# Editing a nanobody against a WGR domain protein

The target is a WGR domain-containing protein from Campylobacterales, possibly just one domain of it. Its binding site is a patch of β-strands and the loops around them.

Target sequence: MSLSGITKSWIRQLRKLQHQTRAMKLLLKRTVNSKERYYALELIANLFDEYLVIRTYGSCTNTKPTGVISNTYKTLNTAQEAMEKVLHEKQKRGYMSPNQ

Starting nanobody: QVQLQESGGGVVGPGGSLRLACAFSGRDAIFIDLAWFRQTPGEERDFVAAISKSGDRTSYGDFVEGRFTITRDNAKNTVNLQMNFLKPEDTADYYCAALAIDIGFGSYYYWGQGTQVTVSS

In silico complex, binder last:
Amino acid sequence: MSLSGITKSWIRQLRKLQHQTRAMKLLLKRTVNSKERYYALELIANLFDEYLVIRTYGSCTNTKPTGVISNTYKTLNTAQEAMEKVLHEKQKRGYMSPNQ
Amino acid sequence: QVQLQESGGGVVGPGGSLRLACAFSGRDAIFIDLAWFRQTPGEERDFVAAISKSGDRTSYGDFVEGRFTITRDNAKNTVNLQMNFLKPEDTADYYCAALAIDIGFGSYYYWGQGTQVTVSS
């Protein structure tokens, strides 16, 4: 059973915009040659009942990211699995959560 | 920050047409989905239309019945709603909305301030 309440959600799309959709955000940091870099992972729902995993990365001293990658998944589970895979890969490269 | 500004509202007779525009901007924002909603006093906002980033997917509220068309121009940072065959029931405040990634502030849904459409008999 999905985590949604089992109600007739006749304004589901409207509620996505009025109540802010659920978003998960992870921020990782790594220091390379005395310069701090970031890798942000976000999971959000779009207006078409899909889930985006957005990866934003760059130098913490720059105003713009080096890159932004987005991938779209049809289910929350597949989006979460993709996000976890990326998290694992980045942690192996020395990225760490600043919250520790 | 992300800013959305609607224009193009006004007064029109039944059967008439209006074209709404929304300009969106944000210094470090990436715009994904864009949408229009409408609201009458005392009611919740109703979904009117949405369009994907590439423009290849659109969705409309059931009440639209093929009368409205959403388009976007990513080079000009605008989204438009062409409204044809307007009925008195279409009288409402029309709001532009966006799903945007604002670097440093996270991903959010943003709202414009609204533009009034009045269809008078």

Numbering runs sequentially along each chain, without an antibody scheme. Each variant is made from, and compared with, the parent sequence, meaning the best design so far. All structures and binding effects here are computed rather than measured, and they may be mistaken.

## 1. What does I32M/A50Y/I101L do?

Binder I32 grazes target L52, A50 sits against target L47 and F48, and I101 meets target I54. The predicted effect is strongly negative, and the model cannot place the nanobody reliably. Tyrosine may overfill alanine's space, though any of the edits could be responsible.

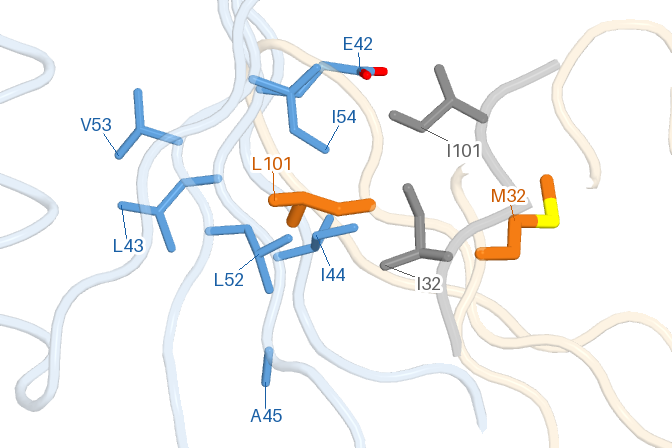
I101L and I32M laid onto the parent's pose near target I44, L52 and I54, with old side chains gray, new ones orange and target residues blue. Only one of the repeated predictions is pictured each time, with dashes for its possible hydrogen bonds; the text counts only contacts that most of the models share.

## 2. How does I32F/I103L fare?

Binder I32 has only its light touch on target L52, while I103 rests on target P65. Together the edits have a negative predicted effect. No dependable pose emerges, so contacts cannot explain it, although phenylalanine's rigid ring is the bigger change in shape.

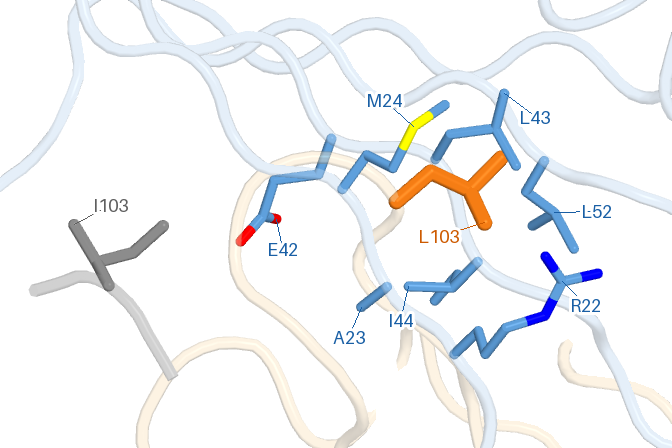
I103L laid onto the parent's pose, with target R22, E42 and I44.

## 3. What comes of I30L/D33G/Y108F?

Binder I30 touches target V68, and Y108 has no steady partner. D33 lies against target L47 and F48, hydrogen bonding to the L47 backbone. The predicted effect is negative, with an uncertain pose. Glycine removes a whole contacting side chain, making it a plausible but unproven cause.

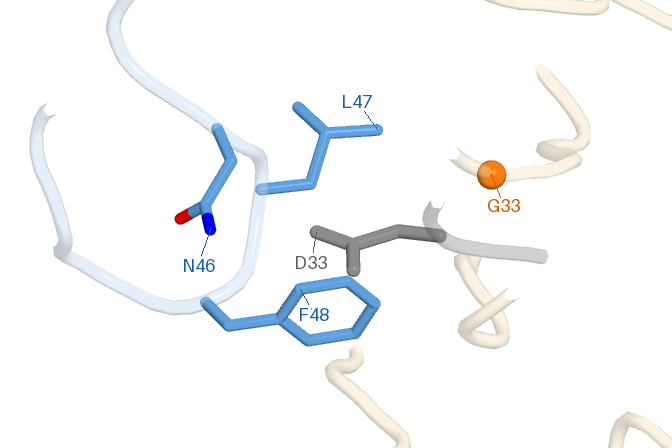
D33G beside target N46, L47 and F48.

## 4. How does S59I affect the CDR2 contact?

Binder S59 lies against the ring of target F48. Isoleucine might seem a natural partner for that ring, but its predicted effect is negative. The pose becomes unreliable, perhaps because this spot suits a smaller or more polar side chain.

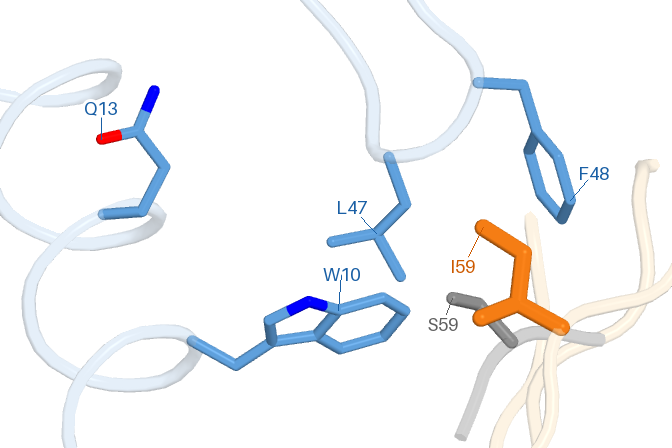
S59I with target L47 and F48.

## 5. What does Y108G do to CDR3?

Binder Y108 makes no lasting contact with the target. Removing its side chain has a positive predicted effect, and this variant becomes the parent sequence.

G108 brushes target I44, and binder I101 gains target V68, while Y109 loses target L17. Glycine allows backbone angles that other residues resist, which may help the loop settle.

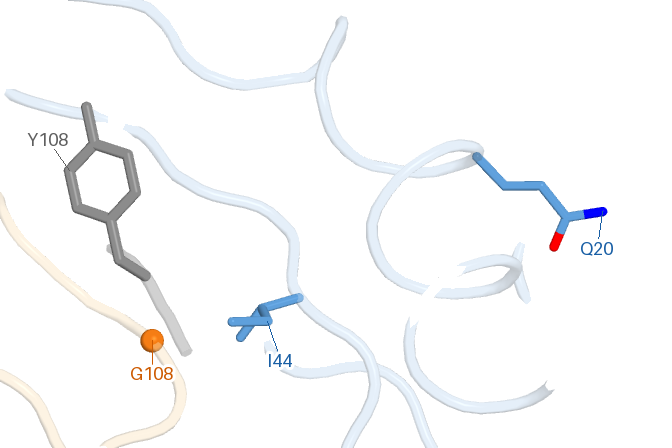
Y108G near target Q20 and I44.

## 6. What happens with S107K?

Binder S107 hydrogen bonds to target E42 through both its backbone and its side chain. For lysine, the predicted effect is negative.

No salt bridge appears. K107 leans on target I44, both hydrogen bonds vanish, and the nanobody shifts, parting binder L99 from target I44 and A50 from target L47. The long side chain probably fits poorly, despite its complementary charge.

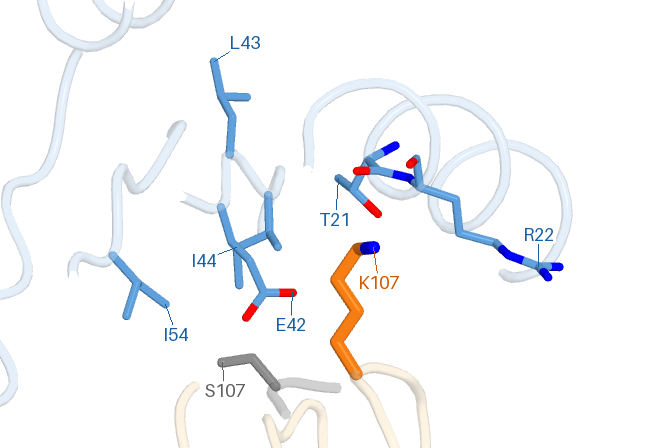
S107K among target E42, I44 and I54.

## 7. Where does G108S/Y109R lead?

Binder G108 skims target I44. Y109 lies against target L14, I44 and L47 and hydrogen bonds to the backbone of target A45. The pair's predicted effect is negative.

S108 has no steady contact, R109 keeps only target L14, and the pose moves. Arginine seems a poor substitute for a ring among hydrophobic residues, though losing glycine's flexibility could also matter.

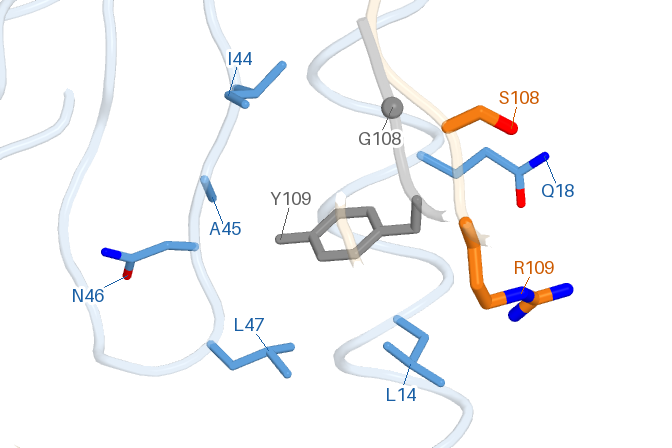
Y109R and G108S with target L14, I44, A45 and L47.

## 8. How does T58N/S107A compare?

Binder T58 barely reaches target F48, and S107 has its hydrogen bonds to target E42. Here the predicted effect is positive, so both edits join the parent sequence.

N58 stays peripheral. A107 keeps the backbone bond to target E42 and, in a shifted pose, pairs backbone to backbone with target A23. Binder Y109 does the same with target T21. A small side chain at 107 may let the main chains approach, although the edits are not tested separately.

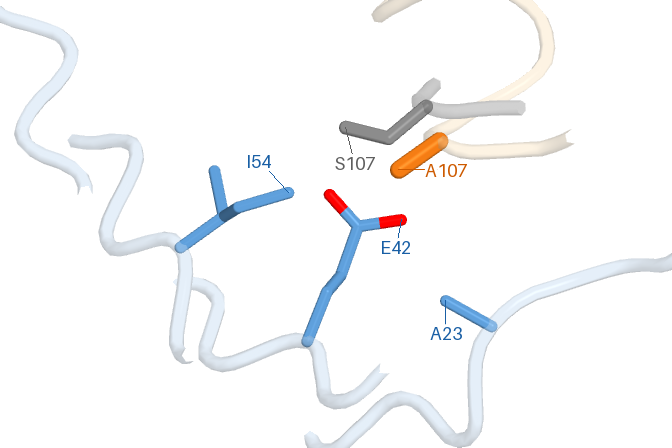
S107A with target A23, E42 and I54.

## 9. What does A107N change?

Binder A107 uses its backbone to bond with target A23 and E42. Asparagine has a strongly negative predicted effect.

N107 touches target E42 and I54 and hydrogen bonds to E42, but the pose shifts, and the backbone pairings with target A23 and T21 are lost. As with lysine, extra bulk here appears to cost main-chain bonds.

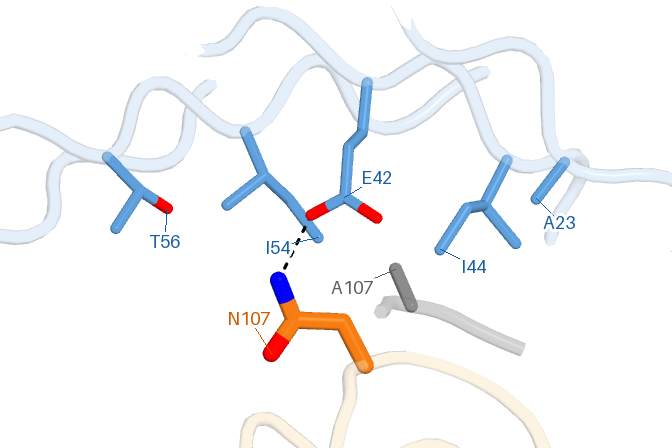
A107N with target A23, E42, I44 and I54.

## 10. Does G104R make a difference?

Binder G104 sits in CDR3 without a steady target contact. The predicted effect is about neutral, and the parent sequence stays. Arginine finds no partner either, so it probably points into solvent.

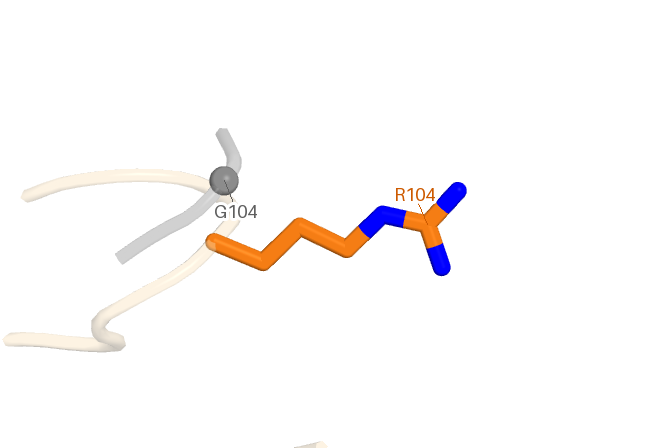
G104R, with no target residue close enough to draw.

## 11. What follows from S52E/S59T/F105L?

Binder S52 and S59 both touch target F48, while F105 lies on target R22. The combination has a positive predicted effect and becomes the parent sequence.

E52 and T59 still meet target F48, and L105 only grazes target R22, so the contacts leave the gain unexplained. Threonine is smaller than the isoleucine tried earlier and keeps serine's hydroxyl, which may be why position 59 accepts it.

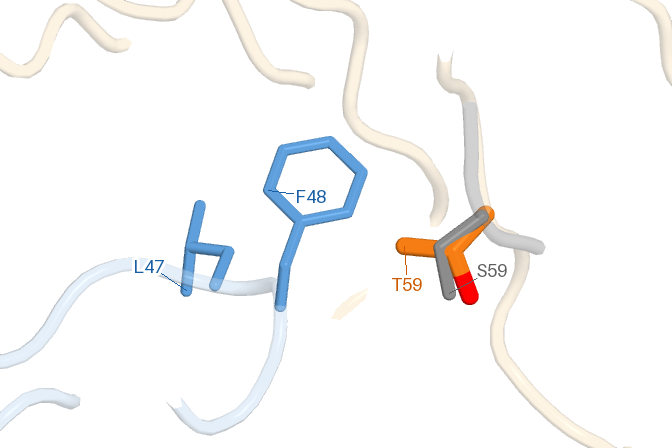
S59T beside target L47 and F48.

## 12. How does L99F fare?

Binder L99, at the base of CDR3, nestles against target I44 and N46. The predicted effect of phenylalanine is strongly negative, and no trustworthy pose remains. A space that suits leucine may not accommodate a broad, flat ring.

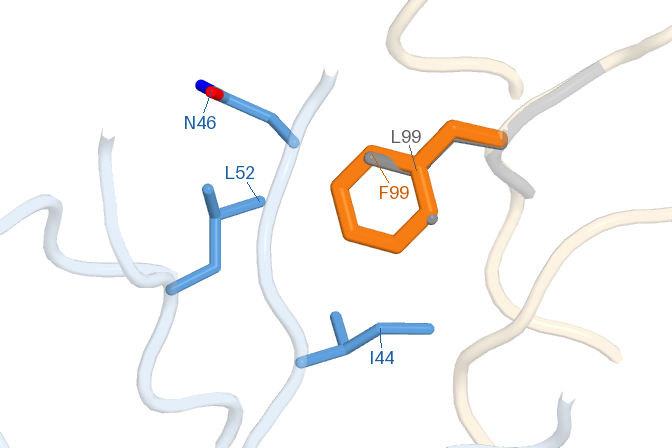
L99F laid onto the parent's pose, with target I44, N46 and L52.

## 13. What about E52V/L99I?

Binder E52 touches target F48, and L99 spans target I44 and N46. This variant's predicted effect is negative.

V52 still reaches target F48, but I99 trades target I44 for L52. Binder D33 also loses target F48, and W111 loses target Q20. Isoleucine branches closer to the backbone than leucine, so shape may matter at 99, though valine could share the blame.

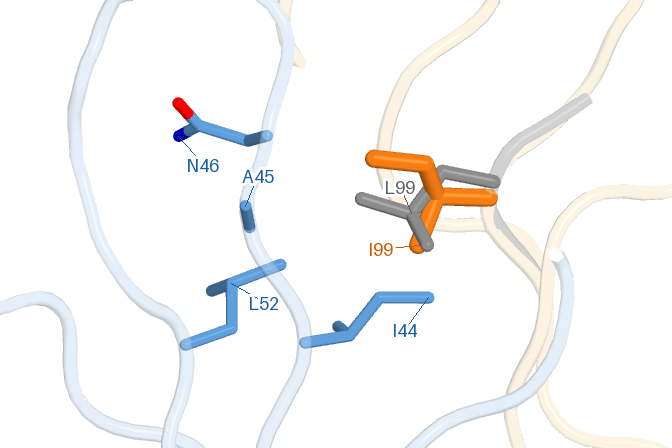
L99I with target I44, N46 and L52.

## 14. What does R57Y do at the edge of the site?

Binder R57 lies along target F48 and forms a salt bridge with target E50. Swapping in tyrosine has a negative predicted effect.

The salt bridge goes, and Y57 hardly touches the ring. Arginine seems suited to this spot because its long stem covers a hydrophobic surface while its charged tip reaches an acid.

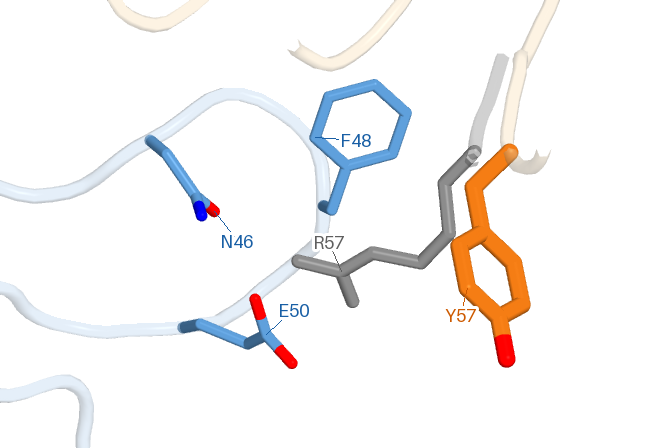
R57Y near target F48 and E50.

## 15. How does A50L/A107N turn out?

Binder A50 sits against target L47 and F48, and A107 makes its backbone bonds to target A23 and E42. The predicted effect is strongly negative, and the docking is uncertain. A107N already fared badly alone, so this says little about leucine at 50.

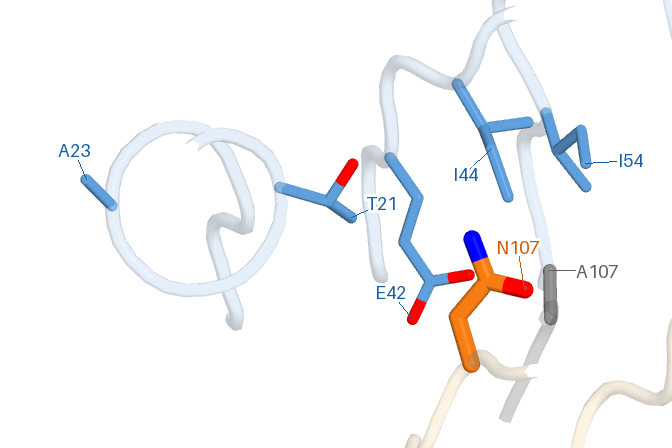
A107N with target T21, A23, E42 and I44.

## 16. What is the result of D33Y/L99S?

Binder D33 now touches target F48, while L99 covers target I44 and N46. With both replaced, the predicted effect is strongly negative and the model settles on no clear pose. Serine gives up leucine's hydrophobic surface, and tyrosine may crowd the target loop. Either could account for it.

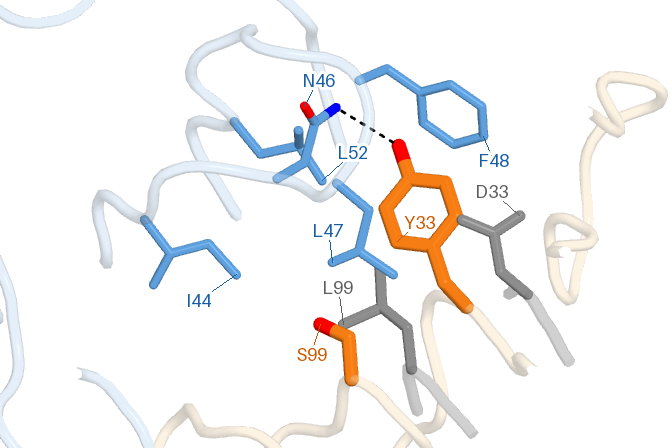
D33Y and L99S with target I44, N46, L47 and F48.

## 17. What does A29V/N58T/I103L bring?

Binder A29 has no steady contact, N58 skims target F48, and I103 rests on target P65. The predicted effect is essentially nil, so none of these edits is kept.

Each new residue behaves like the old one. Restoring T58 at no apparent cost suggests that S107A drove the gain in variant 8. Likewise, tolerance of L103 points toward I32F in variant 2, though the parent sequence has since changed.

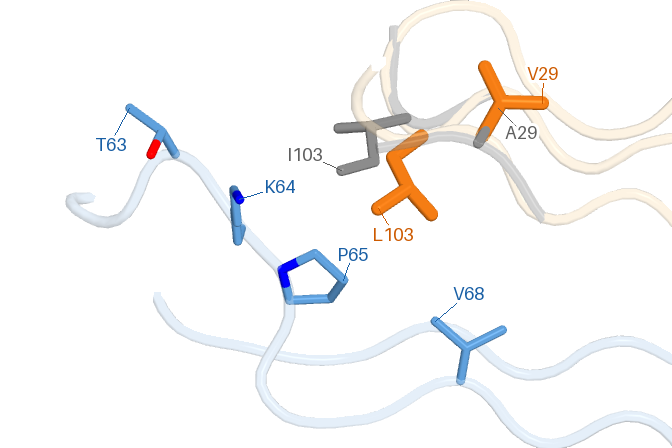
I103L and A29V with target K64, P65 and V68.

## 18. How does D33N/L105T/Y110H compare?

Binder D33 touches target F48, L105 grazes target R22, and Y110 lies against that same arginine. The predicted effect is roughly neutral, leaving the parent sequence in place.

N33 keeps target F48, adds L47 and hydrogen bonds to its backbone. T105 and H110 lose touch with the target, and binder Y109 loses its backbone bond to target R22. The gains and losses may cancel.

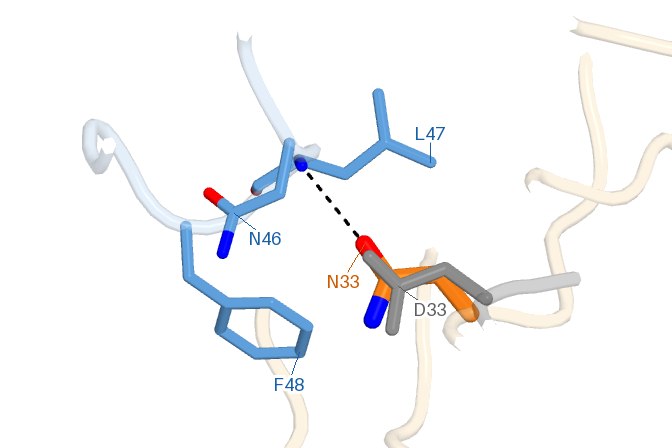
D33N beside target N46, L47 and F48.

## The best design and what this target wants

The best design is variant 11, carrying S52E/T58N/S59T/F105L/S107A/Y108G. It is predicted to bind far better than the starting nanobody, with a confidently modelled interface.

Final sequence: QVQLQESGGGVVGPGGSLRLACAFSGRDAIFIDLAWFRQTPGEERDFVAAIEKSGDRNTYGDFVEGRFTITRDNAKNTVNLQMNFLKPEDTADYYCAALAIDIGLGAGYYWGQGTQVTVSS

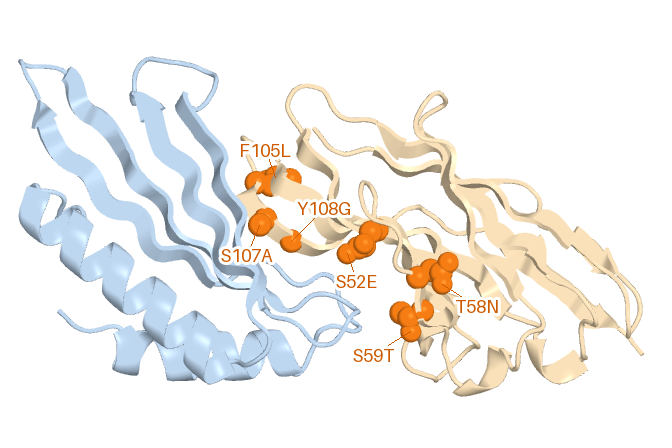
The final complex, with the target pale blue, the binder pale orange and side chains that differ from the start as orange spheres.

The predictions favor a CDR3 that lies close enough to pair its backbone with target T21 and A23. That means a small residue at binder 107, alanine being the best tried, and glycine at 108. Beside them, Y109 offers a ring to target L17, I44 and L47, and leucine at 99 fits against target I44 and N46. Binder I30, I32, I101 and I103 extend the hydrophobic contact to target V68, L52, I54 and P65, though none is tested alone.

Around target L47 and F48, the favored designs keep alanine at binder 50, a compact polar residue at 33, glutamate at 52 and threonine at 59. Arginine at 57 adds the salt bridge to target E50. Positions 29, 58 and 104 appear more forgiving.

The predictions argue against lysine or asparagine at 107, phenylalanine at 99, isoleucine at 59 and tyrosine at 57, and less directly against enlarging 50 or replacing Y109. On this target, a close fit seems to count for more than added bulk or an opposite charge.